The target is a DUF2442 domain-containing protein from Paracoccaceae: MARETVVYSYDHITHLGTISLIPEGQGRYKVMISDENMGSYHSPQAAVYDVANDHLGTTPWNIDLSTLGIPEDLSEWNRKVFAVVKGLRPA

The starting design is a 66-residue minibinder: MEFEVTFGNGDSFRFLATRRKGVWRVRPIGEKYRERAESKDVRSYDDDVQLVLYVAIKVLEAALNQ

Structure prediction before any mutation:
Amino acid sequence: MARETVVYSYDHITHLGTISLIPEGQGRYKVMISDENMGSYHSPQAAVYDVANDHLGTTPWNIDLSTLGIPEDLSEWNRKVFAVVKGLRPA
Amino acid sequence: MEFEVTFGNGDSFRFLATRRKGVWRVRPIGEKYRERAESKDVRSYDDDVQLVLYVAIKVLEAALNQ
């Protein structure tokens, strides 16, 4: 039987631009701001925590991210399909 | 096992995944990518989907830099 897995990315839109949590495979996510990779995380929840609390160090926007009202709860981020992985089981 | 990964932009890539002694090995299928996206040693040996995704991301990145 064919097996299909939907893999999601997450984003949050601010007036400065979009913050994205992009899968890297192996269960990891990278944080992208203005096409810059801000770090790799073992889960999207860990990434969201650091983003919302300005724990990324220097970013392209050069501001305190905690002032942007970014949700710490991943369920409040926009979820979109990043990839569909379709596998075929040998007979 | 054969896999197909379709990304949100519509790009699609195919992979052959094999497991030997608990280690997954994933190789792209196709003329343009046969040699560039050799499988990598991974920490999770039970998650073929996540390994395939990892390799597929590397292939996509290479194609975009073409």

The site is mostly strand, and the binder meets it in two ways. Its first strand runs alongside the target's, with backbone hydrogen bonds from binder E2, E4, T6 and G8 to target L88, K86, V84 and F82. Its helix lies across the neighboring surface, which includes target R3, T5, V7 and the turn around G25. All structures here are modelled, so every effect on binding is a prediction.

Each trial makes one swap in the binder and compares the result with the parent, meaning the best design so far.

Trial 1 is L53M, which is predicted to come out far behind the parent. L53 sits on the binder's helix and rests against target V7 and G25. Methionine keeps that contact and also reaches target F82 and A83. Touching more of the target evidently need not mean fitting it better: a long, flexible chain may fill this space less well than compact, branched leucine.

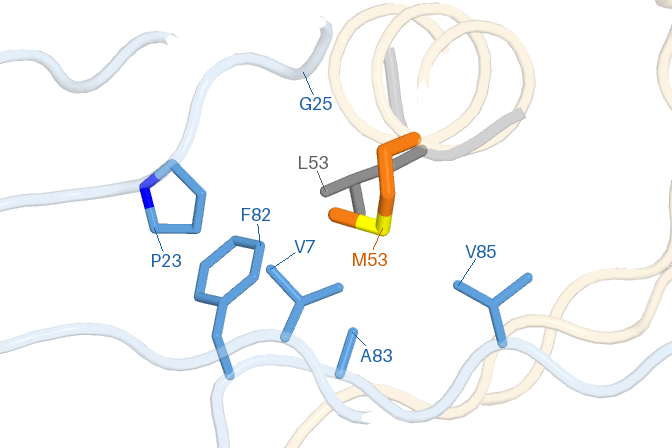
Close-up of L53M with target V7, P23, G25, F82, A83 and V85, showing the old side chain in gray, the new one in orange and the target in blue. Each close-up shows one of several predicted models, with close polar atoms joined by dashes; the text follows the consensus of the predictions, so the two can differ.

In trial 2, the binder bearing F7Y is expected to hold the target far less well than the parent. On the binder's first strand, F7 lies against target F82 and A83, while tyrosine keeps only F82. The added hydroxyl may find neither room nor a hydrogen-bond partner on this nonpolar patch.

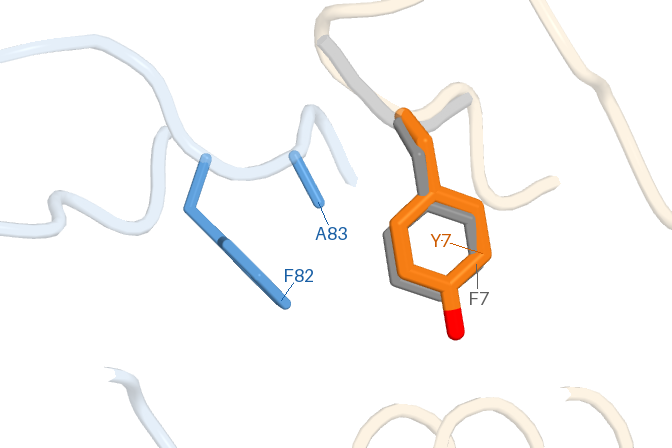
Close-up of F7Y with target F82 and A83.

Trial 3 is R36W, and its computed effect on binding is favorable. Position 36 lies in a binder loop, where neither arginine nor tryptophan makes lasting contact with the target, so the contacts do not explain the gain. An indirect effect on the binder's own shape is possible. R36W joins the parent.

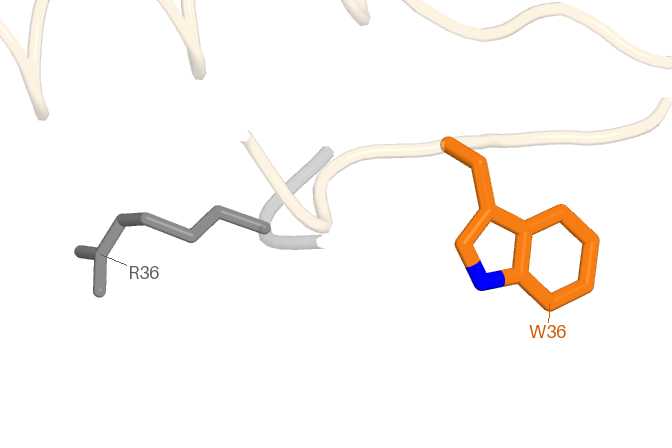
Close-up of R36W, with the old binder laid onto the new pose and no target residue near enough to draw.

When D48L is applied in trial 4, predicted binding strengthens. On the binder's helix, D48 forms a salt bridge with target R3; leucine gives this up and finds no regular contact in its place. An exposed salt bridge often contributes little, and leucine favors a helix more than aspartate does, so a steadier helix is one plausible reason. The parent now carries R36W and D48L.

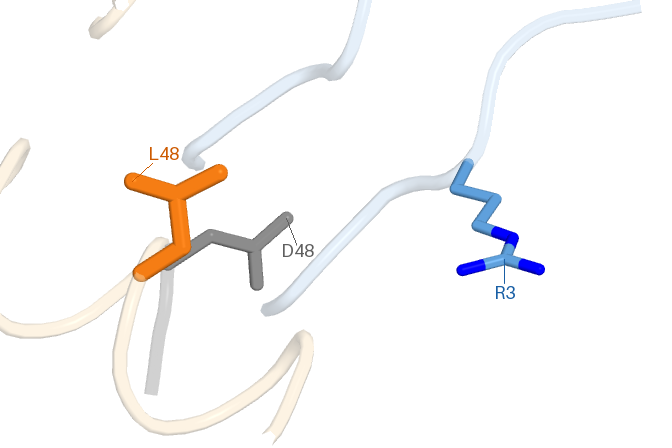
Close-up of D48L with target R3.

In trial 5, the P28A variant is modelled to bind about as tightly as the parent. This position, on the binder's third strand, stays clear of the target with either residue. The proline's rigidity seems to matter little for binding, and the parent is unchanged.

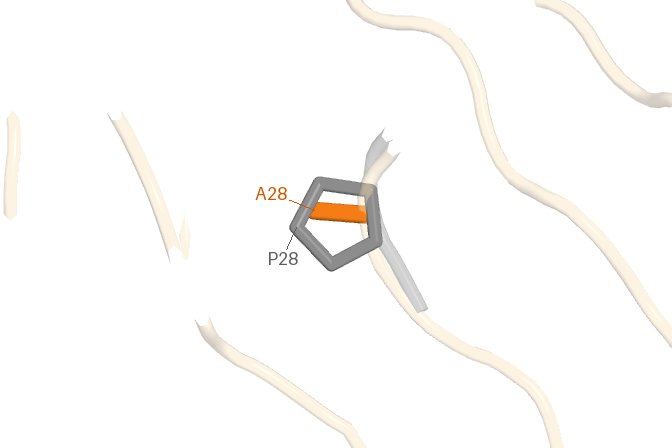
Close-up of P28A, with no target residue near enough to draw.

Against the parent, L53N in trial 6 likely loses on binding by a wide margin. Where leucine sits firmly on target V7 and G25, asparagine only grazes them, along with A83 and V85. Binder I57 picks up target P23, but binder Q50 loses its hydrogen bonds and packing with target Q26. A polar amide probably suits this greasy spot poorly, and the disturbance appears to spread along the helix.

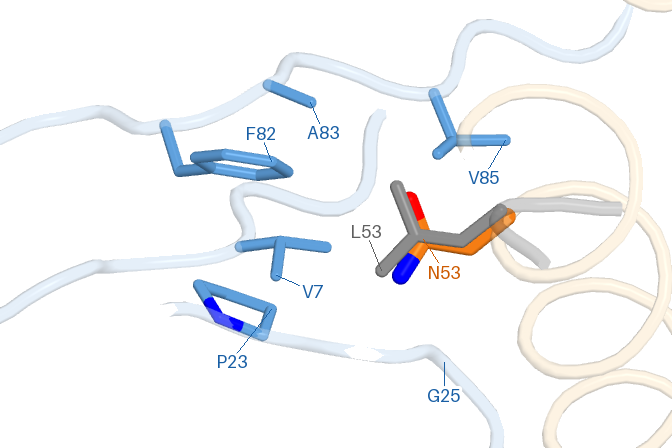
Close-up of L53N with target V7, P23, G25, F82, A83 and V85.

Trial 7, Y45R, should come out level with the parent in predicted binding. In the parent, Y45 on the binder's helix leans on target R3, and arginine does the same. Even a positive charge beside the target's own arginine has no clear cost, perhaps because water can reach both. Y45 stays.

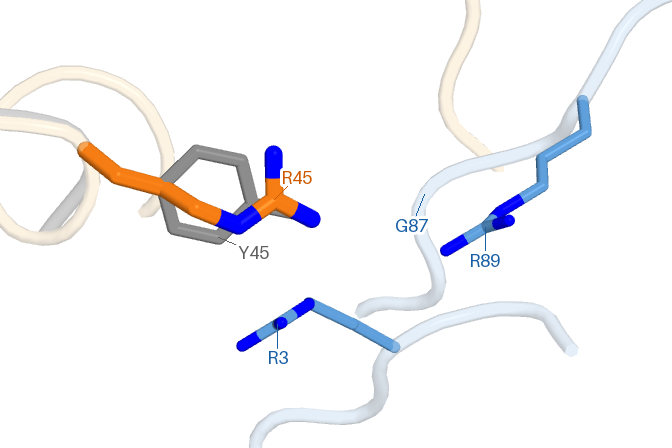
Close-up of Y45R with target R3, G87 and R89.

The binder bearing F7H, in trial 8, is predicted to grip the target less well than the parent. Histidine just brushes target F82 and A83, which phenylalanine covers well, and binder Y54 loses its contact with target G25. Taken with F7Y, this suggests that the patch favors a fully nonpolar ring of phenylalanine's size.

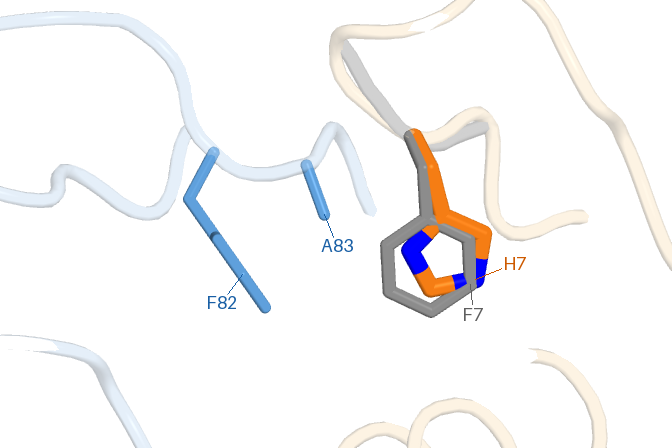
Close-up of F7H with target F82 and A83.

Trial 9 is L53R, with a strongly unfavorable computed effect on binding. Arginine still meets target V7 but leaves G25, and the backbone hydrogen bond between binder Q50 and target Q26 is lost. A long, charged side chain is probably hard to house where leucine fits, and may push the helix off the target's turn.

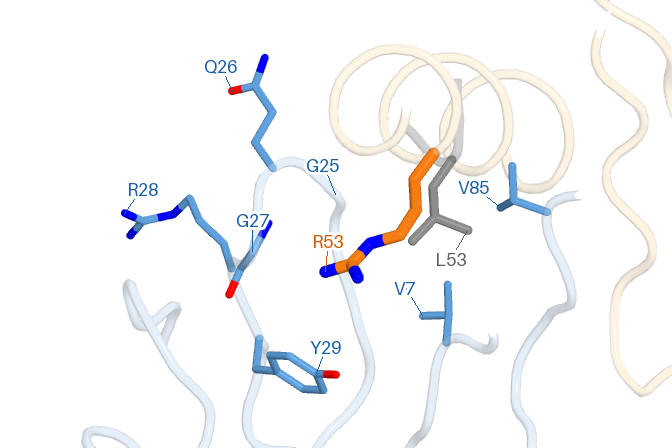
Close-up of L53R with target V7, G25, Q26, G27, R28, Y29 and V85.

With Y45E applied in trial 10, predicted binding remains about the same. Glutamate might be expected to pair with target R3, yet it makes no persistent contact, and the tyrosine's packing is gone. Opposite charges placed near each other do not guarantee a salt bridge. The swap is not kept.

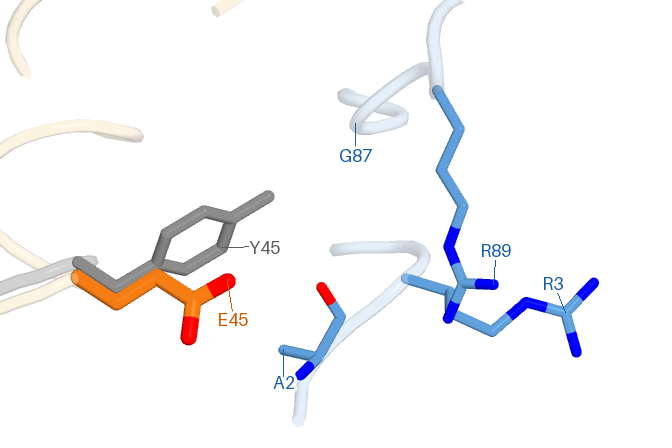
Close-up of Y45E with target A2, R3, G87 and R89.

In trial 11, the E4Y variant has roughly the parent's predicted affinity. Position 4, on the binder's first strand, keeps its backbone hydrogen bond to target K86, and the new ring also settles against target L88. That extra contact brings no clear gain, possibly because it is too exposed, so E4 remains.

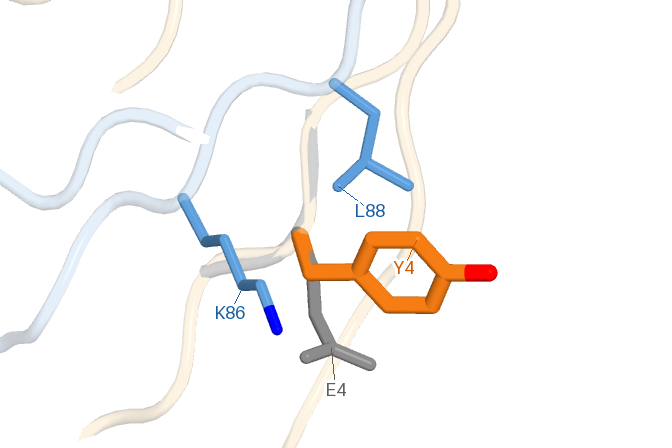
Close-up of E4Y with target K86 and L88.

Set against the parent, I57W in trial 12 likely loses heavily on binding. Isoleucine on the binder's helix sits against target E24 and F82, and tryptophan touches the same residues, so the contacts alone do not account for the drop. The much larger ring may crowd the place where the binder's helix and the target's strand meet.

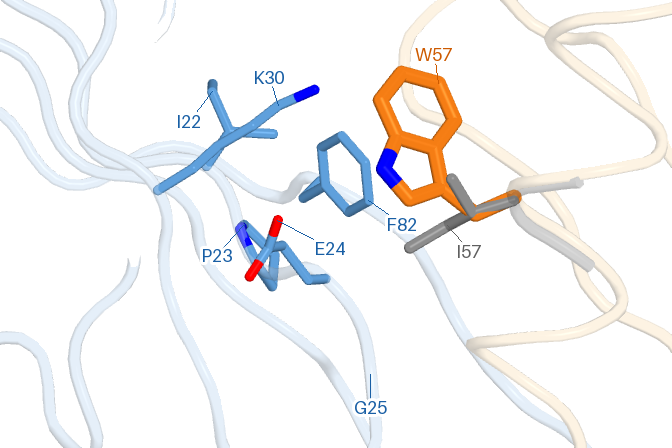
Close-up of I57W with target I22, P23, E24, G25, K30 and F82.

Trial 13, Y54N, is expected to fall behind the parent. From the binder's helix, Y54 lies over target G25 and Q26, whereas the shorter asparagine makes only glancing contact with E24 and G25. Glycine leaves the backbone exposed, and a broad, flat ring is probably a better cover for it than a small amide.

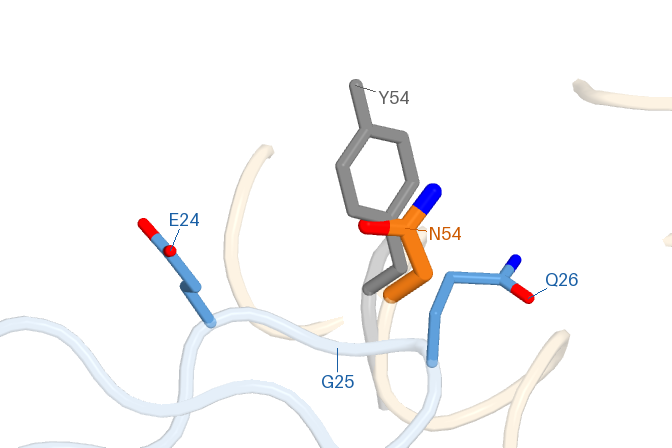
Close-up of Y54N with target E24, G25 and Q26.

In trial 14, the binder bearing Y45A is modelled to hold the target about as well as the parent. Alanine hardly reaches target R3, on which the tyrosine rests. With arginine, glutamate and alanine all tolerated, this contact appears to contribute little. The parent keeps Y45.

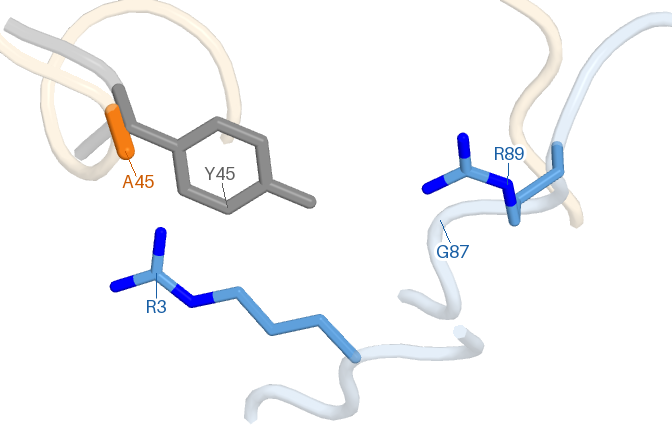
Close-up of Y45A with target R3, G87 and R89.

Trial 15 is E2R, and its computed effect on binding is neutral. Near the start of the binder's first strand, both residues form a backbone hydrogen bond with target L88 and lie against it. Neither interaction requires a particular charge, which may be why the reversal makes so little difference. E2 is retained.

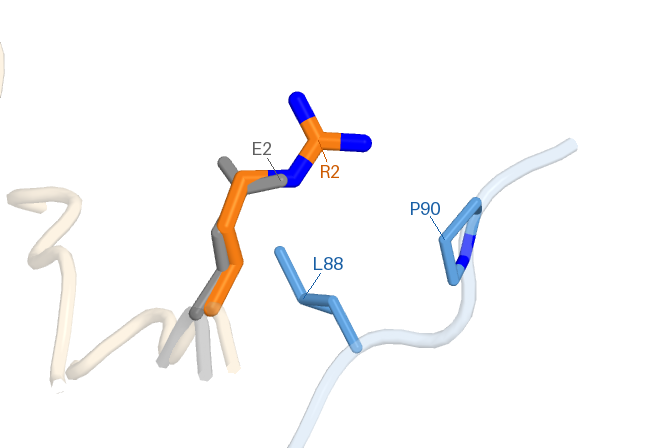
Close-up of E2R with target L88 and P90.

When E4V is applied in trial 16, predicted binding is essentially unchanged. Valine, a residue that favors strands, preserves the backbone hydrogen bond to target K86 and adds nothing further. As with E4Y, the position seems to work through its backbone, and the parent stays as it is.

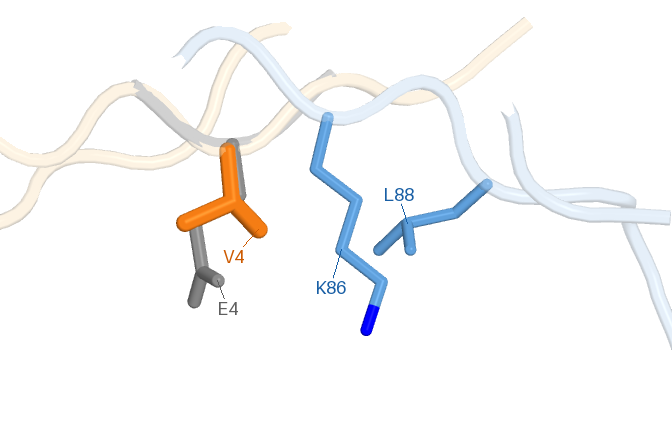
Close-up of E4V with target K86 and L88.

In trial 17, the L53S variant is predicted to bind far less tightly than the parent. Serine scarcely reaches target V7 and G25, probably leaving a gap where leucine sat. Contacts shift elsewhere too: binder M1 gains target L88 and R89, and binder F3 gains L88, while binder E2 loses its hydrogen bond and packing with L88 and binder Y45 leaves target R3. Such distant changes suggest that L53 helps seat the whole binder.

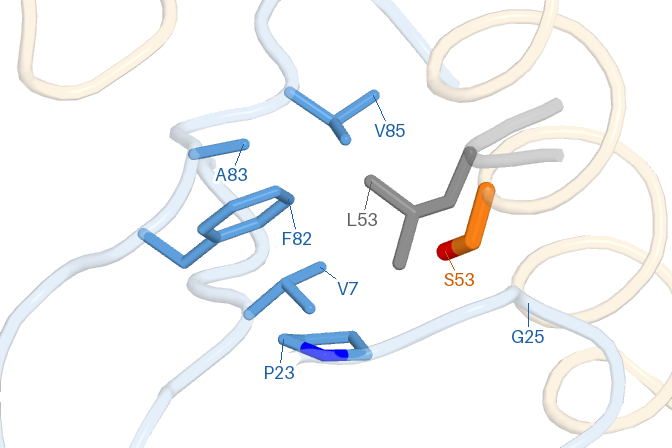
Close-up of L53S with target V7, P23, G25, F82, A83 and V85.

The best design overall carries R36W and D48L. It is predicted to bind far better than the starting design, and its modelled interface is a confident one, although neither new side chain touches the target consistently.

Its sequence is: MEFEVTFGNGDSFRFLATRRKGVWRVRPIGEKYREWAESKDVRSYDDLVQLVLYVAIKVLEAALNQ

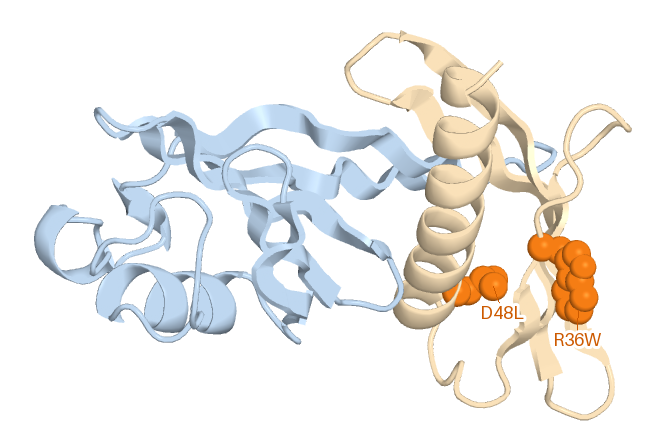
The whole final complex, with the target in pale blue, the binder in pale orange and the side chains that differ from the start as orange spheres.

For this target, the predictions favor a binder strand paired along target F82 to L88, beside a helix with closely fitted nonpolar side chains. Binder position 53 wants leucine against target V7 and G25, with longer, smaller, polar and charged replacements all faring much worse. Position 7 favors phenylalanine on target F82 and A83, position 57 isoleucine against target E24 and F82, and position 54 a broad ring such as tyrosine over target G25 and Q26. Binder Q50 bonds to the target's turn, and V5 and V49 rest on target V85, but their side-chain preferences are untested.

Binder positions 2, 4, 28 and 45 tolerate the swaps tried, and a salt bridge to target R3 appears dispensable. The modelled gains come from tryptophan at 36 and leucine at 48, outside the close-fitting contacts. Within those contacts, the predictions argue against adding polar groups, adding bulk or leaving gaps.